# Mutating a minibinder against PH1503

The target is UPF0166 protein PH1503.

Target sequence: MVEVEHWNTLRLRIYIGENDKWEGRPLYKVIVEKLREMGIAGATVYRGIYGFGKKSRVHSSDVIRLSTDLPIIVEVVDRGHNIEKVVNVIKPMIKDGMITVEPTIVLWVGTQEEIKKFEEDAIAERQ

Starting binder sequence: MTATERFFAAVREIMESGDPSWSLPLEAPKDIANEFADKMSDSVKAILRKHGILTEDGEYVNDLD

All structures and effects here come from comparing computed models, not from measurements.

1. Would F8S help or hurt the interaction with the target? Hurt, the prediction says. In the starting design, Phe8 on the binder's first helix rests against the target's Leu10, Ile83, Glu84 and Val87. With serine, the complex cannot be modelled reliably. A small polar side chain probably leaves this largely hydrophobic patch uncovered.

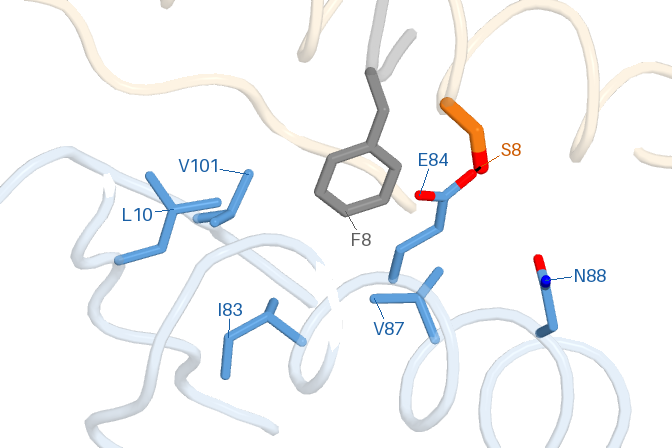
F8S near the target's Leu10, Ile83, Glu84 and Val87, with the old side chain gray, the new one orange and target residues blue. The close-ups each come from a single predicted structure, whose polar contacts are dashed; the description keeps to bonds found in a majority of the models.

2. Which way does binding move with E27Y? Predicted binding shows no real change, so the starting design stays. Glu27, on the binder's strand, touches the target's Lys91 and Ile99, while tyrosine touches Ile94 and Ile99. Both keep a backbone hydrogen bond to Ile99, which may matter more than the side chain.

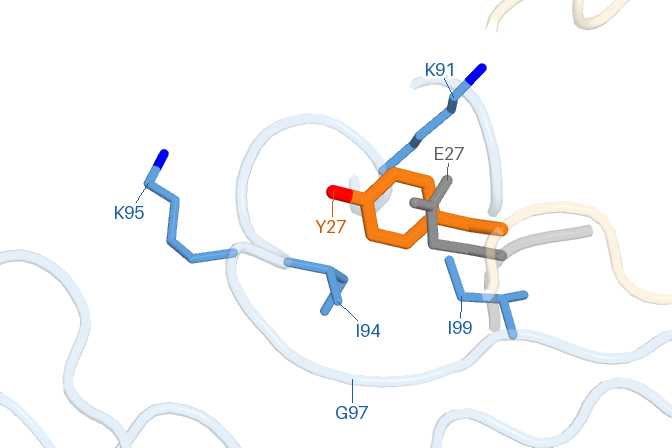
E27Y with the target's Lys91, Ile94 and Ile99.

3. Does binding survive F8K intact? No, it is predicted to weaken, and the binder's placement becomes uncertain. Lysine is long, but it brings a charge and no flat ring, which likely makes it a poor cover for the target's Leu10, Ile83 and Val87.

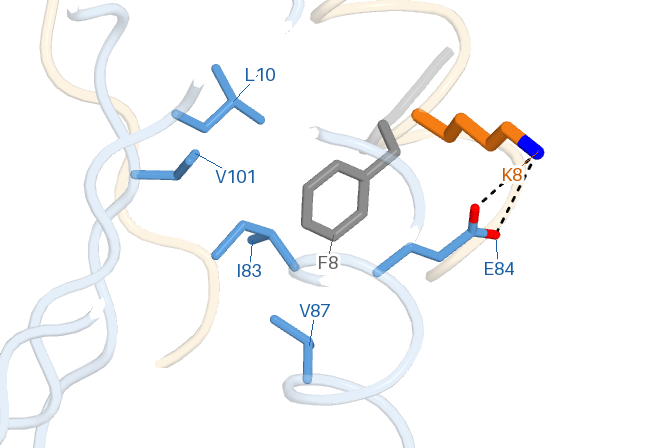
F8K with the target's Leu10, Ile83, Glu84 and Val87.

4. What is the best estimate for F8Y with P29Q: stronger, weaker or preserved binding? Weaker, by this estimate, with no dependable model of the complex. Tyrosine adds a hydroxyl at the hydrophobic patch, and glutamine replaces a binder loop proline that touches the target's Lys54. Either mutation could be responsible.

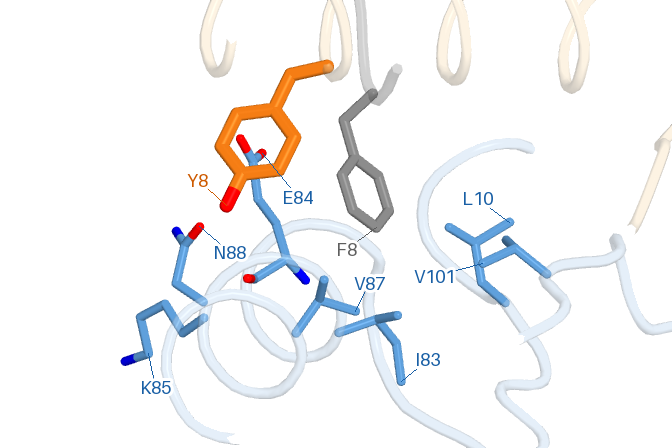
F8Y, with the variant laid onto the earlier design's pose, near the target's Leu10, Ile83, Glu84 and Val87.

5. In which direction does L24V push binding? Downward, in the prediction, and the bound arrangement is left in doubt. Leu24, on the binder's strand, meets the target through a backbone hydrogen bond to Val101. Valine could make that bond too, so the contacts do not explain the loss.

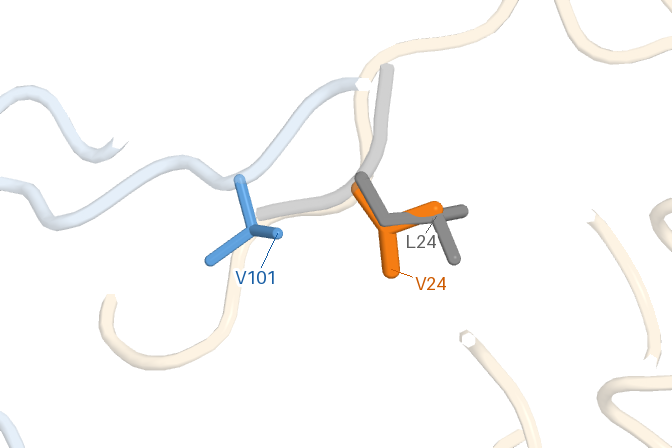
L24V beside the target's Val101.

6. Would W22Q, S23Y, P29Y and F36T together help or hurt? They are predicted to hurt, and no trustworthy complex emerges. Before the mutations, the binder's loop residue Trp22 lies against the target's Leu10, Val101, Glu102 and Pro103. Ser23 hydrogen-bonds to Glu102, Pro29 touches Lys54, and Phe36 on the second helix touches Thr100. Losing the broad tryptophan ring is a plausible cause, but no design tests it alone.

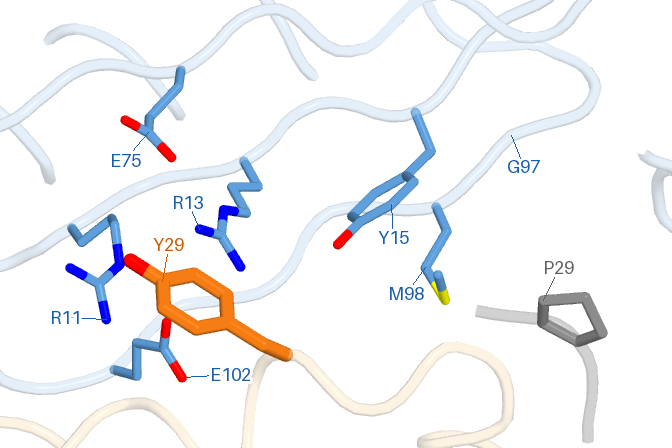
P29Y, with the variant laid onto the earlier design's pose, near the target's Arg13, Tyr15 and Met98.

7. Which way does binding move with E27I and F36Y? Upward: predicted binding improves, and this becomes the best design so far. Ile27 keeps glutamate's contacts with the target's Lys91 and Ile99, including the backbone bond, and Tyr36 meets Thr100 as phenylalanine does. Isoleucine generally suits strands, but the unchanged contacts reveal neither the reason for the gain nor which mutation supplies it.

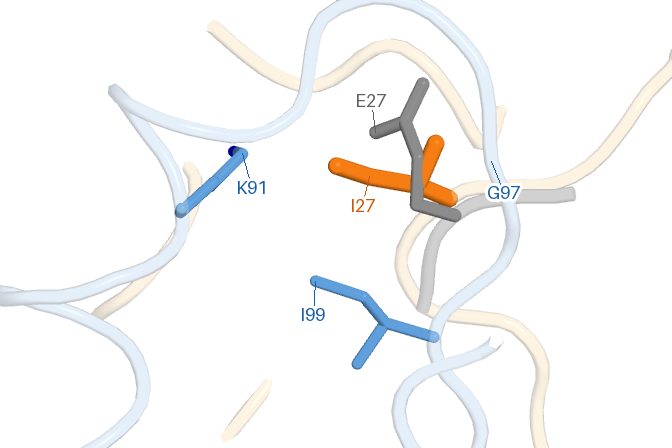
E27I with the target's Lys91, Gly97 and Ile99.

8. Does binding survive S23T intact? Yes, and it is predicted to improve, so Thr23 is carried forward. This binder loop residue keeps serine's hydrogen bond to the target's Glu102 and now nestles against Thr100 and Glu102. Threonine's extra methyl group probably adds surface contact without giving up the hydroxyl.

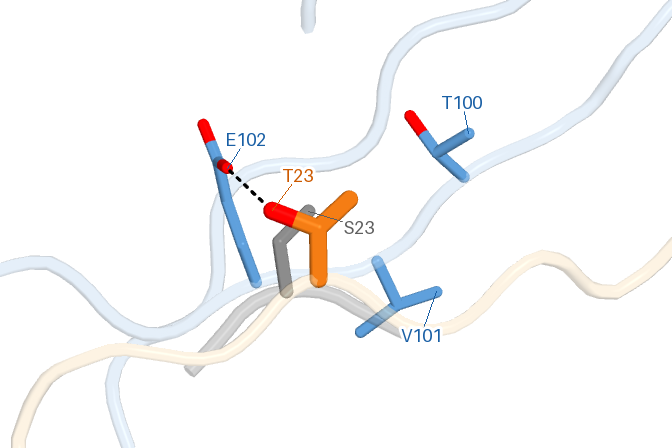
S23T with the target's Thr100, Val101 and Glu102.

9. Is V11L likely to strengthen, weaken or preserve binding? Weaken it greatly, by this estimate. Val11, on the binder's first helix, sits against the target's Leu10, and with leucine the binder finds no convincing position. Both side chains are hydrophobic, so size or shape is the likely problem.

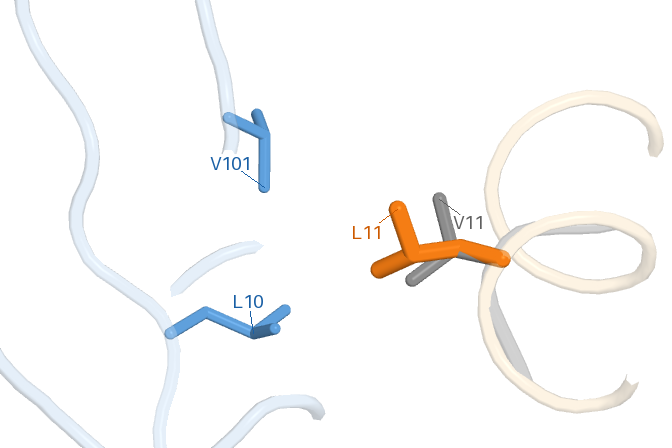
V11L with the target's Leu10 and Val101.

10. In which direction do A3Y, P20R, G58D and L64N push binding? Upward, as modelled, and all four join the best design so far. In a binder loop, Pro20 only grazes the target's Pro103, whereas the longer Arg20 settles against it. The binder's Met15 also gains contact with Pro103, and its Ile27 with Ile94. Positions 3, 58 and 64 have no lasting target contact before or after. Arg20 offers the most visible explanation, but its effect is not isolated.

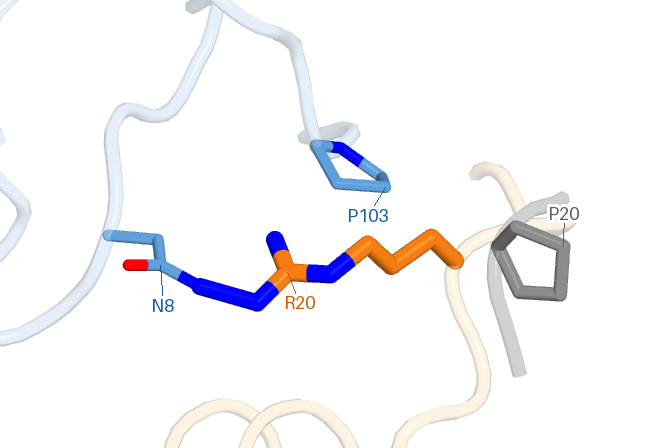
P20R with the target's Asn8 and Pro103.

11. Would F8R help or hurt? It is predicted to hurt badly. Arginine forms a salt bridge with the target's Glu84 but gives up phenylalanine's contacts with Leu10, Ile83 and Val87. Along the binder's strand, Leu26 also loses the target's Lys91, and Ile27 loses Ile94. The charge pair apparently cannot repay the lost hydrophobic contact.

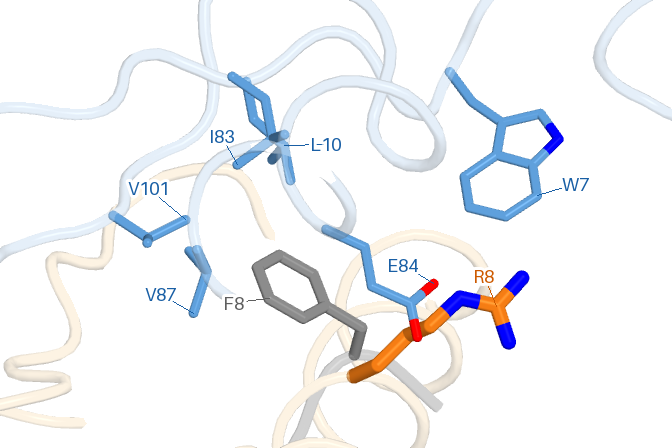
F8R with the target's Leu10, Ile83, Glu84 and Val87.

12. Which way does binding move with R12T? Neither way appreciably, in the prediction, so Arg12 stays. On the binder's first helix it leans on the target's Trp7, while threonine makes no regular contact. Elsewhere, the binder's Arg20 gains a hydrogen bond to the backbone of the target's Thr104. The Trp7 contact seems dispensable.

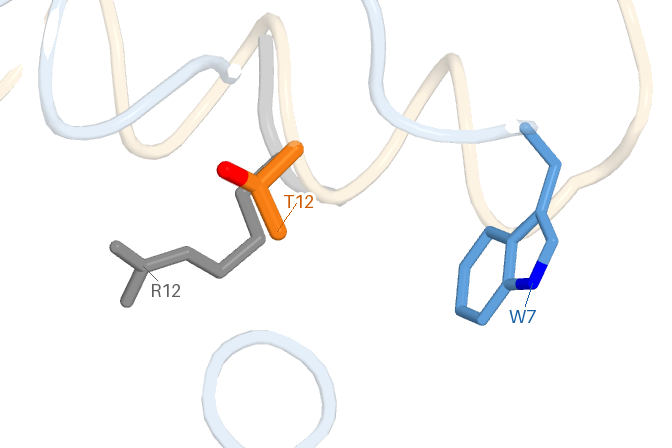
R12T beside the target's Trp7.

13. Does binding survive V11M intact? No, predicted binding falls steeply. Methionine keeps valine's contact with the target's Leu10 and reaches Val101, but the binder's Trp22 loses its own contact with Val101. The Arg20 bond to Thr104 appears again without rescuing the design. Together with the leucine result, this suggests that position 11 has little room for a longer side chain.

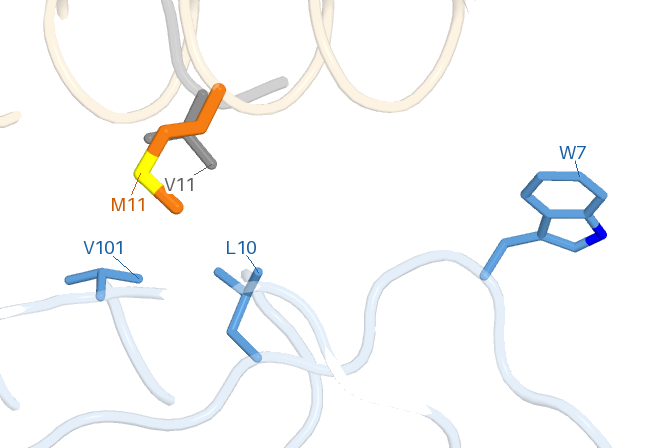
V11M with the target's Trp7, Leu10 and Val101.

14. What is the best estimate of the effect of I27Q on binding? It roughly preserves it, by this estimate, and Ile27 is retained. Glutamine trades isoleucine's nonpolar contacts with the target's Lys91 and Ile94 for hydrogen bonds to the backbone of Ile94 and Gly97. It still touches Ile99 and keeps the backbone bond there. Elsewhere, the binder's Arg20 bonds to Thr104, while its Thr4 loses a hydrogen bond to Lys91. Polar and nonpolar contacts seem to serve about equally at position 27.

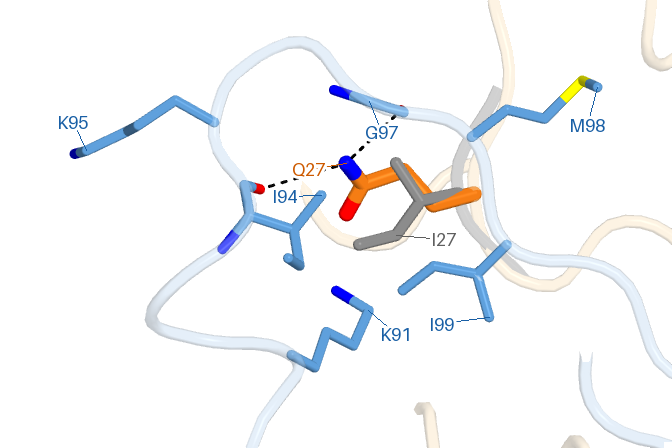
I27Q with the target's Lys91, Ile94, Gly97 and Ile99.

15. In which direction does N62E push binding? Upward, according to the prediction, making this the best design so far. Neither asparagine nor glutamate at this binder loop position holds a contact with the target, and the binder's Leu26 loses its contact with Lys91. The contacts leave the gain unexplained.

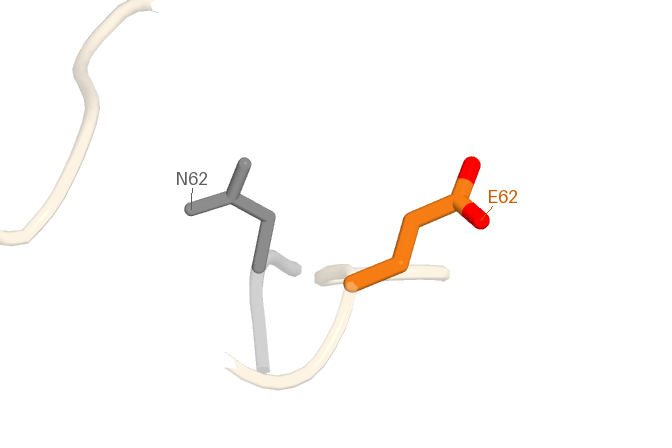
N62E, with no target residue close enough to be drawn.

16. Would Y36D help or hurt? Hurt, by prediction, so tyrosine stays. Tyr36, on the binder's second helix, by now only brushes the target's Thr100, and aspartate makes no consistent contact. So light a touch hardly explains the loss; the ring may also support the binder's own fold.

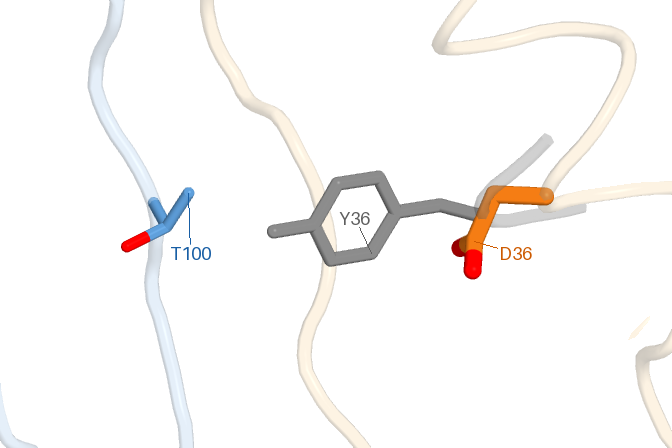
Y36D beside the target's Thr100.

The best design overall is design 15, which carries A3Y, P20R, S23T, E27I, F36Y, G58D, N62E and L64N. It is predicted to bind far better than the starting design, and its interface is modelled with confidence.

Final binder sequence: MTYTERFFAAVREIMESGDRSWTLPLIAPKDIANEYADKMSDSVKAILRKHGILTEDDEYVEDND

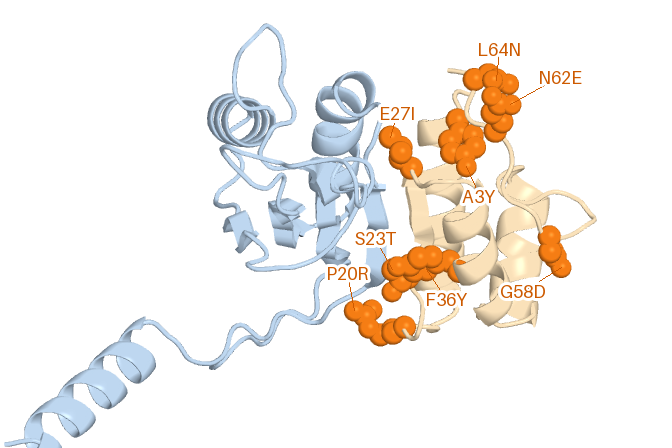
The final complex, with the target pale blue, the binder pale orange and the side chains that differ from the start as orange spheres.

The predictions favor a binder that fits the target's hydrophobic surface closely while pairing with its strand. On the first helix, they favor phenylalanine at position 8, against the target's Leu10, Ile83 and Val87, and compact valine at position 11, against Leu10. Small polar or positively charged residues at 8 and longer ones at 11 are the mutations to avoid, even when they add a salt bridge or a new contact.

On the binder's strand, Leu24, Leu26 and Ile27 make backbone hydrogen bonds to the target's Val101 and Ile99. The models prefer leucine to valine at 24 but accept varied side chains at 27. In the preceding loop, they favor threonine at 23, with its hydroxyl bonded to the target's Glu102. The best design also has Trp22 across Val101 to Pro103 and Arg20 at Pro103 and Thr104, though neither is tested alone. Tyrosine is preferred to aspartate at 36, and glutamate to asparagine at 62, for reasons the contacts do not settle.

Polar contacts complete the final model: the binder's Arg12 pairs with the target's Glu84, and its Thr4 and Asp63 meet Lys91. The predictions favor keeping such contacts as additions to a snug hydrophobic fit, rather than trading that fit for them.